Refining a minibinder against a SpoIIAA-like protein from Pontibacter

The binder covers a helical surface of its target, a SpoIIAA-like protein from Pontibacter. Aliphatic and aromatic side chains share this surface with arginines, glutamines and an aspartate.

Target sequence: MVYFQTDYLLLEYHAASHVLLSQWYGKCSSLQYRQALIRLIRLARELGAPYTITDSRLLSPLDPDDLAWTRDVYVQAFSQLPLKRFASLNPFDPAASRQIQQVFASRPHPLPFETREFDDLTSAYDWLTSEE

Starting binder, 94 residues: HNLTPKEKREKADAEIISYSIAWIFFIIIMLPINADKAAKTVEDLIKAIAKHPKDKLLRKARKKLKKILKLVQKGDPQAKKDLEKLAKEIPAAQ

Co-folded model of the target and the binder:
Amino acid sequence: MVYFQTDYLLLEYHAASHVLLSQWYGKCSSLQYRQALIRLIRLARELGAPYTITDSRLLSPLDPDDLAWTRDVYVQAFSQLPLKRFASLNPFDPAASRQIQQVFASRPHPLPFETREFDDLTSAYDWLTSEE
Amino acid sequence: HNLTPKEKREKADAEIISYSIAWIFFIIIMLPINADKAAKTVEDLIKAIAKHPKDKLLRKARKKLKKILKLVQKGDPQAKKDLEKLAKEIPAAQ
Repeated sequence: MVYFQTDYLLLEYHAASHVLLSQWYGKCSSLQYRQALIRLIRLARELGAPYTITDSRLLSPLDPDDLAWTRDVYVQAFSQLPLKRFASLNPFDPAASRQIQQVFASRPHPLPFETREFDDLTSAYDWLTSEE
Repeated sequence: HNLTPKEKREKADAEIISYSIAWIFFIIIMLPINADKAAKTVEDLIKAIAKHPKDKLLRKARKKLKKILKLVQKGDPQAKKDLEKLAKEIPAAQ
């Protein structure tokens, strides 16, 4: 089921496999960016989704203020989600990739759920759903 | 295609109205996690709404958020109740 679709984000829940997929495209305004992440938190909590994929491959670099907000505010809320596994696909853009790395490297503690990076959606999906 | 300045402003007003409930929900979630960051998020929402001075609904919401900010800063549990009420009022006013 597609819960949110814009030029910059597809947010889709795969009910049979319990996977919440977010796919990011290009750049949007700071308001659009932050509200999209807030929508993701709300949706993940309402669905009780144990698995999530963040596909950032086509994400453009963030403005510095949005990067700081993501690092200092958003990730704290994200870490409180009752996830079992989180799969991430890193941006192709080198500047965007460094920003995502900075967000997670600045954390005082690792995420409280399993986290892995992948190069493609199929591998990420297979890992998320491979639970015995 | 190009939007007129009026059409751009109306689209921007509709976007912030459409998303205000999500922002308020996030503030409610953040209150027990980190009250200081919840207060900062209230301040950020007030600033975002202030960029839309001609919208009556957003002006009303901004006034209420300023009062709520003081409650959050004091650690007053009324802050959550007022945020929940505001989240219901915004859709009803549309």

Every structure and binding effect described here is computed, not measured. Each design is made from the incumbent, the best binder so far, and its changes carry forward only if it takes that place.

1. The first design combines I33->T, at the end of the binder's first helix, with N34->S in the following loop. With these changes, the predicted affinity for the target falls. Both side chains shrink, and position 33 becomes more polar. Neither this design nor the starting binder can be placed reliably on the target, so contacts cannot explain the loss. The starting binder remains the incumbent.

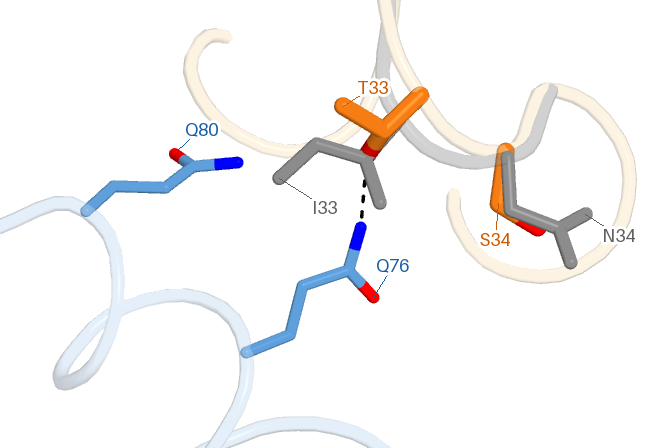
I33->T and N34->S near target Q76 and Q80, with the old binder laid onto the new pose, old side chains in gray, new ones in orange and target residues in blue. Dashes in these pictures mark polar contacts in a single prediction; only those that persist from model to model count as bonds in the text.

2. As long as I16->M is included in the first helix, the binder is expected to track the incumbent closely. A branched hydrophobic side chain gives way to a flexible one, but the binding position is uncertain both before and after. The change is set aside.

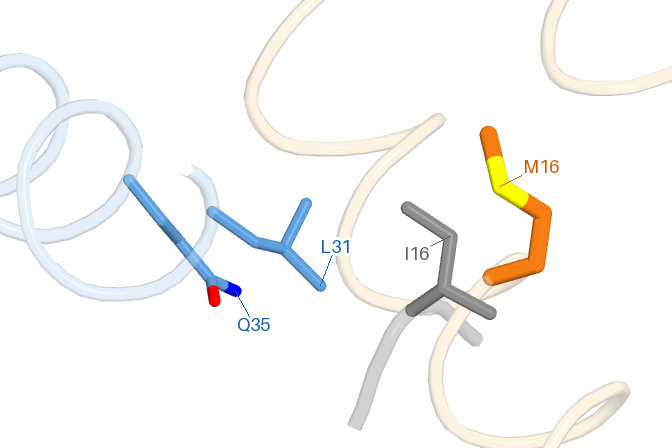
I16->M with target L31 and Q35.

3. The thing to know about L83->A, in the fourth helix, is that it strengthens the predicted interaction. A83 has no consistent contact with the target, so the effect is presumably indirect, perhaps through the way the binder's helices fit together. This design becomes the incumbent and has a pose that can be interpreted. Along its first helix, Y19 meets target L31 and Q35, W23 meets target R34 and I38, and F25 and I29 meet target R42 and R45, respectively.

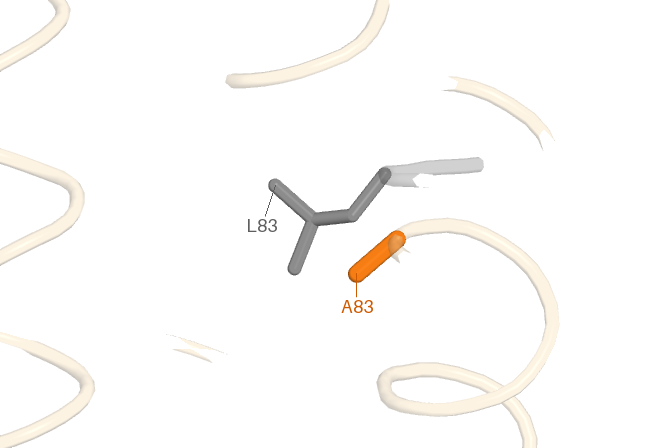
L83->A, with no target residue near enough to draw.

4. With I24->T in the first helix, the computed affinity falls. I24 has no lasting hold on the target, yet with threonine there the binder's placement becomes uncertain. Direct contacts do not account for this. Threonine is more polar and less favorable in a helix, so it may unsettle the binder's own fold. I24 stays.

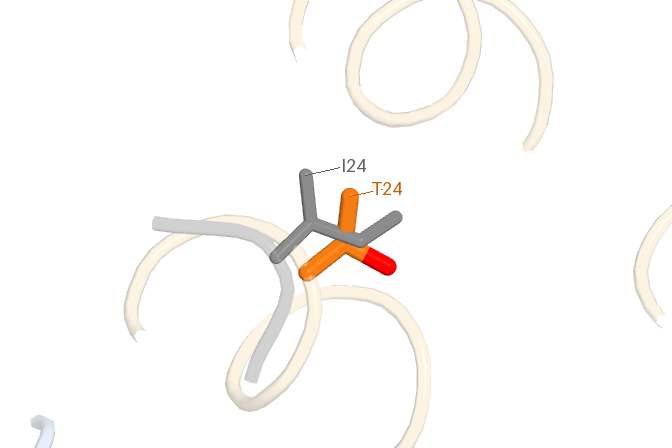
I24->T, with no target residue in drawing range.

5. As long as I16->V is included, the binder is predicted to underperform the incumbent. Both isoleucine and the smaller valine only graze target L31. One helical turn away, however, binder Y19 loses contact with target Q35. That suggests a small rearrangement, though it does not establish the cause of the loss. The change is dropped.

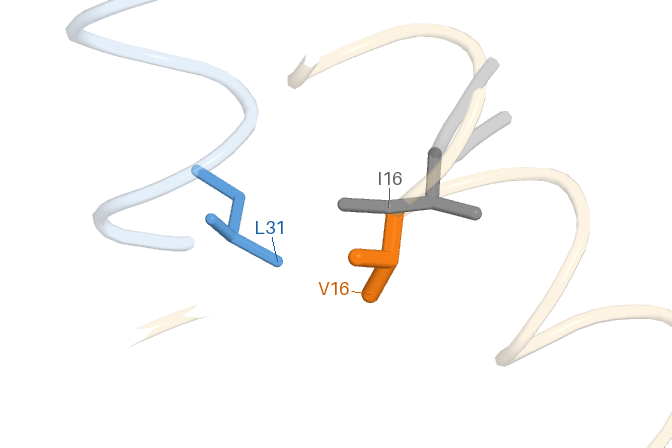
I16->V beside target L31.

6. The thing to know about I16->L together with K37->H, in the second helix, is that the pair leaves the modelled interaction about the same. Leucine gives up the faint contact with target L31. Histidine does what lysine does, lying against target V73 and hydrogen bonding to target Q76 and the backbone of D72. Those preserved contacts may explain the tie, and the incumbent stands.

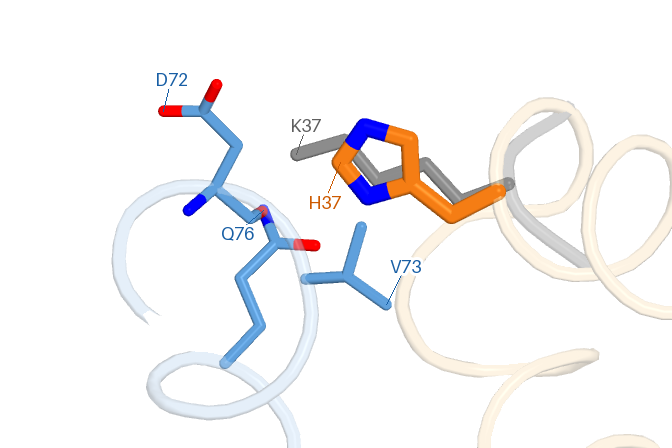
K37->H with target D72, V73 and Q76.

7. With F25->S and I29->E, both in the first helix, the predicted affinity falls sharply. In the incumbent, F25 rests against target R42 and I29 against target R45, whereas the new design has no dependable pose. Glutamate might seem a natural partner for arginine, but arginine also offers a hydrocarbon stem for packing. Losing that packing is a plausible cause, though the blame cannot be divided between the changes. Neither is kept.

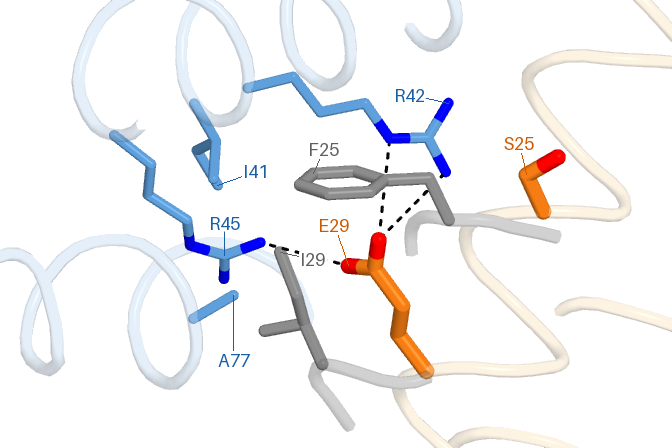
F25->S and I29->E with target I41, R42, R45 and A77.

8. As long as Y19->N and I29->Q are included, the binder is expected to bind less well than the incumbent. The changes remove the ring lying against target L31 and Q35 and the hydrophobic side chain against target R45. With polar amides in their place, the pose is unresolved. Reduced nonpolar contact at either site could be responsible, and both changes are discarded.

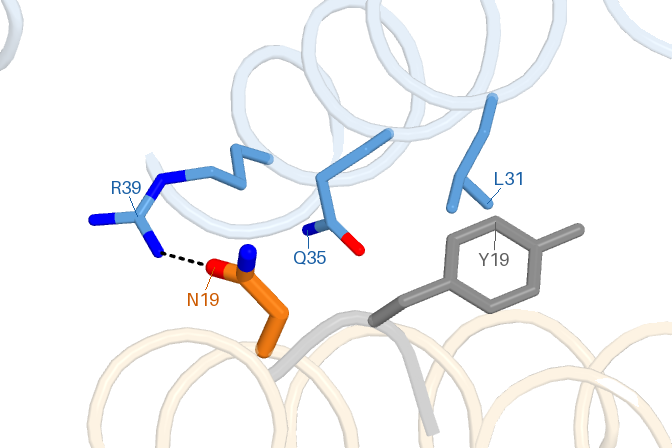
Y19->N with target L31, Q35 and R39.

9. The thing to know about I16->M, now tried alongside A83, is that it leaves the predicted interaction essentially alone. Methionine does not keep isoleucine's glancing contact with target L31, while binder K37 gains packing against target D72. These differences appear to matter little overall, and the incumbent is unchanged.

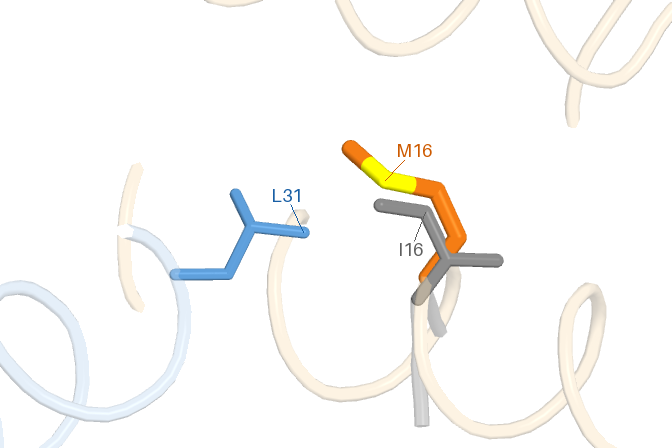
I16->M beside target L31.

10. With W23->M, in the first helix, the predicted affinity rises greatly. Tryptophan touches target R34 and I38, while methionine keeps only I38, and binder Y19 loses target Q35. The gains come from the neighbors: binder A22 now reaches target Q35, F25 reaches target I38, and F26 reaches target Y74. A reasonable inference is that the bulky, rigid indole holds the helix off the surface, and slimmer methionine lets it settle. The new incumbent carries M23 and A83.

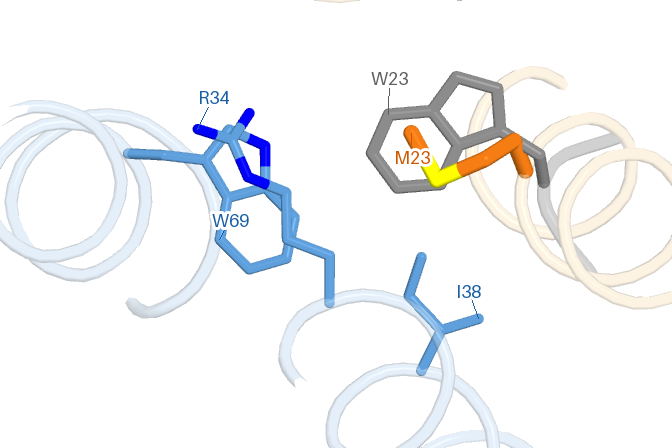
W23->M with target R34, I38 and W69.

11. As long as Y19->W is included, the binder is predicted to fall behind the incumbent. Locally, tryptophan looks attractive, keeping tyrosine's contact with target L31 while adding a hydrogen bond to its backbone and packing against target Q35. But binder A22 and M23 both lose target I38. The larger ring seems to gain its own contacts at the expense of more valuable ones along the helix. Y19 stays.

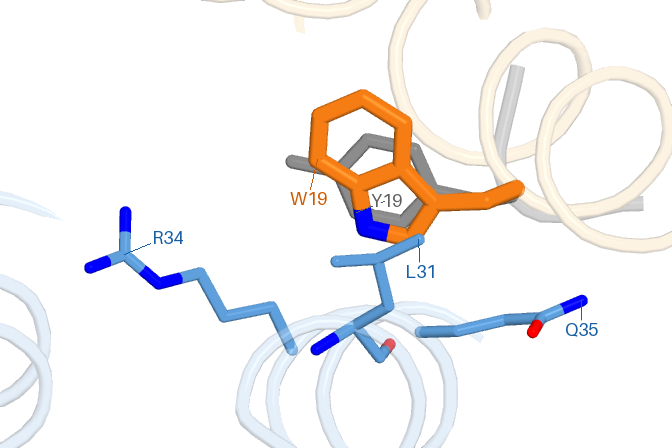
Y19->W with target L31, R34 and Q35.

12. The thing to know about K37->A is that it makes little difference to the computed interaction. In this incumbent, lysine leans on target V73, which alanine only brushes. Removing the charge and most of the side chain at no clear cost suggests that this contact contributes little. The incumbent keeps K37.

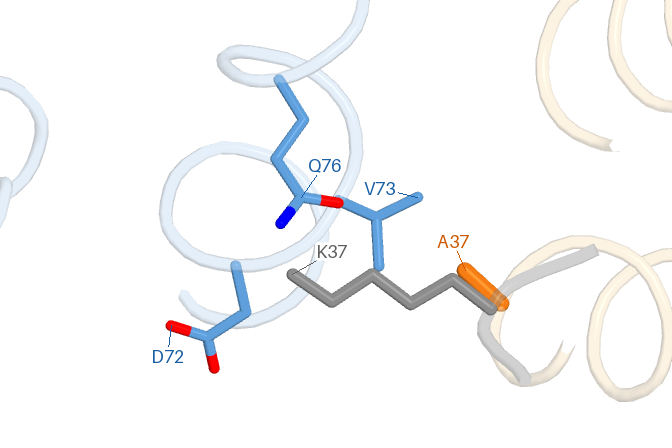
K37->A with target D72, V73 and Q76.

13. With F25->Y, the predicted affinity stays about where it is. Phenylalanine contacts target I38 and R42, while tyrosine retains only R42, and binder Y19 regains target Q35. The added hydroxyl appears to be tolerated beside the arginine without bringing a net benefit. It is not carried forward.

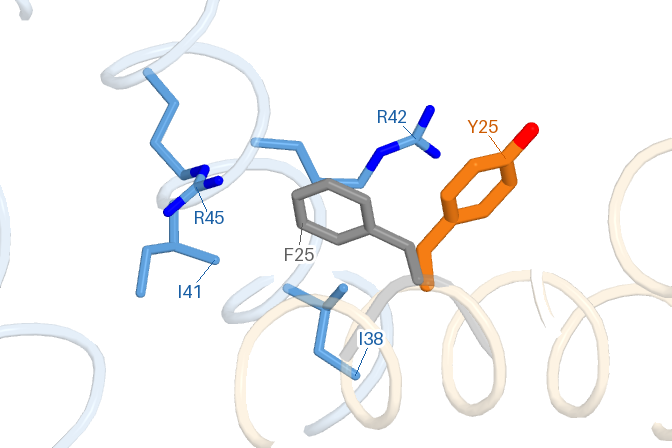
F25->Y with target I38, I41, R42 and R45.

14. As long as S18->E and F25->I are included in the first helix, the binder is expected to underperform the incumbent. Serine hydrogen bonds to target Q35 and R39, but the longer glutamate only skims Q35 and forms no salt bridge to R39. Isoleucine keeps phenylalanine's contact with target R42 and loses target I38. Either the missing hydrogen bonds or the altered packing could explain the result, and neither change is adopted.

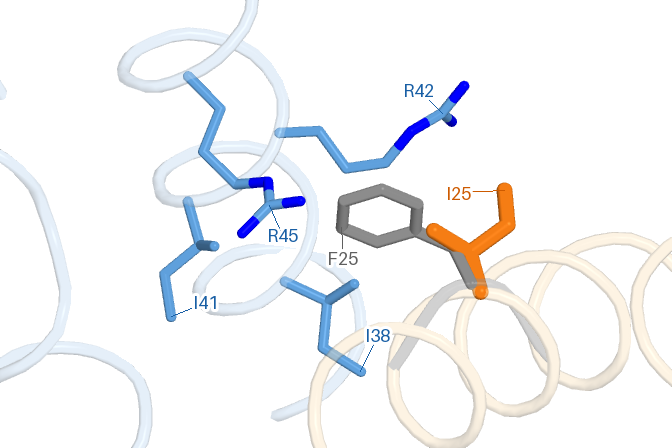
F25->I with target I38, I41, R42 and R45.

15. The thing to know about K37->T is that it leaves the modelled binding strength much as it is. Threonine stays against target V73 and adds a hydrogen bond to target Q76. Meanwhile, binder F26 loses target Y74 and binder I33 loses target Q76. The new bond and the lost packing may offset each other, and the incumbent holds.

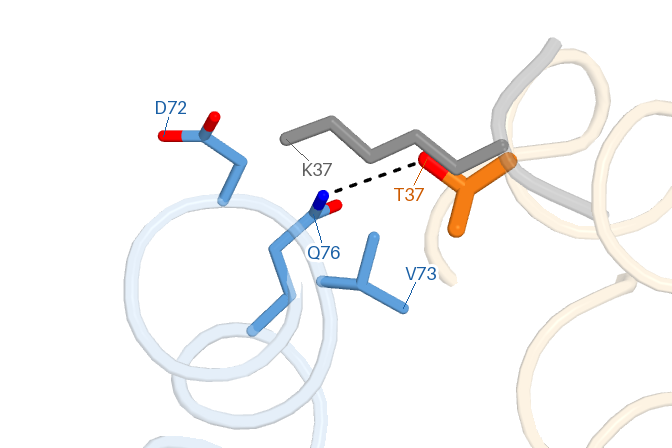
K37->T with target D72, V73 and Q76.

16. With I33->R, the computed affinity drops steeply. Isoleucine sits against target Q76 and Q80, and with arginine the binder can no longer be positioned with any certainty. Although glutamines can hydrogen bond to arginine, this spot seems to suit a compact hydrophobic side chain. The loss with threonine in design 1 fits that reading, though N34 also changes there. I33 stays.

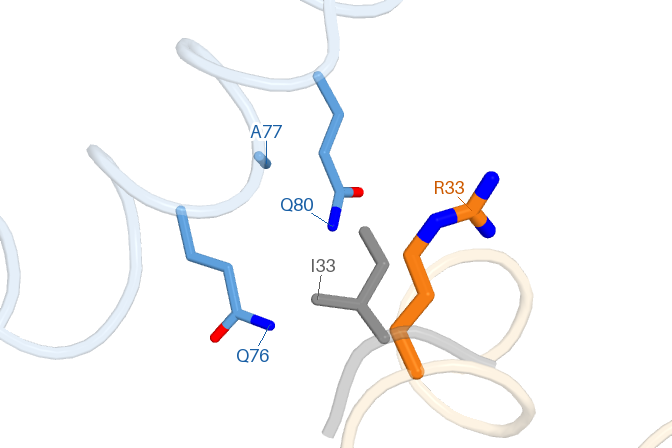
I33->R with target Q76, A77 and Q80.

17. As long as I16->M and F25->Q are both included, the binder is predicted to outbind the incumbent. Methionine lies against target L31, as isoleucine does in the incumbent. Glutamine gives up target I38 but stays against target R42 and adds a hydrogen bond to it. That bond is a tempting explanation, since I16->M alone is neutral in earlier designs. Those designs lack M23, however, so the credit belongs to the pair. Both changes are kept.

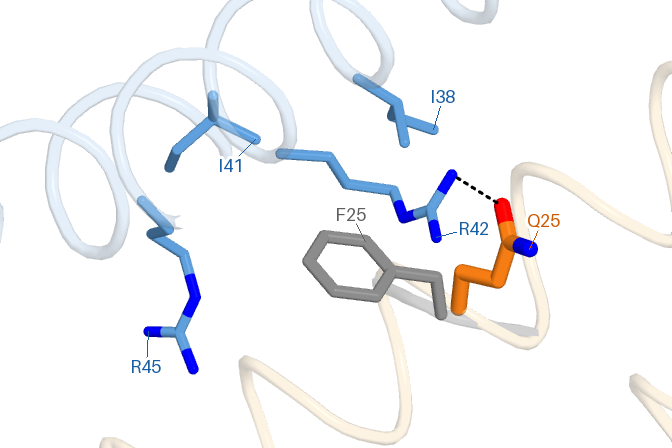
F25->Q with target I38, I41, R42 and R45.

Design 17 is the best overall, carrying I16->M, W23->M, F25->Q and L83->A. It is predicted to bind far better than the starting binder, and its interface is modelled with confidence.

Final sequence: HNLTPKEKREKADAEMISYSIAMIQFIIIMLPINADKAAKTVEDLIKAIAKHPKDKLLRKARKKLKKILKLVQKGDPQAKKDAEKLAKEIPAAQ

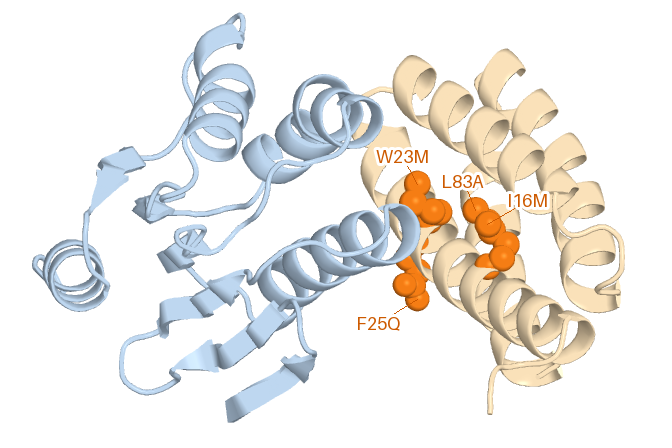
The whole final complex, with the target in pale blue, the binder in pale orange and side chains that differ from the start as orange spheres.

Against this target, the predictions favor a helix with a hydrophobic middle that fits closely around target I38. Small A22, flexible M23 and aromatic F26 on the binder all meet that residue, and F26 extends to target W69, V73, Y74 and A77. Further along, binder I29 meets target R45, M30 meets target A77, and I33 meets target Q76, A77 and Q80. Single changes support methionine over tryptophan at position 23 and isoleucine over arginine at 33. The case for I29 comes from paired changes, and that for A22, F26 and M30 from contacts alone.

Around this core, the predictions favor binder M16 and Y19 against target L31, along with neutral hydrogen bonding side chains: S18 for target Q35, Q25 for target R42 and N34 for target Q76. Binder K37 bonds to target Q76 and the backbone of D72, but its position tolerates quite different residues. Away from the interface, the binder fares better with alanine than leucine at 83, and with isoleucine than threonine at 24.

The predictions argue against tryptophan at binder positions 19 and 23, valine at 16 and arginine at 33. More tentatively, they disfavor polar residues at 29 and glutamate at 18, despite the nearby target arginines. They favor side chains that leave their neighbors room to reach the target, even when a larger one would make more contacts of its own.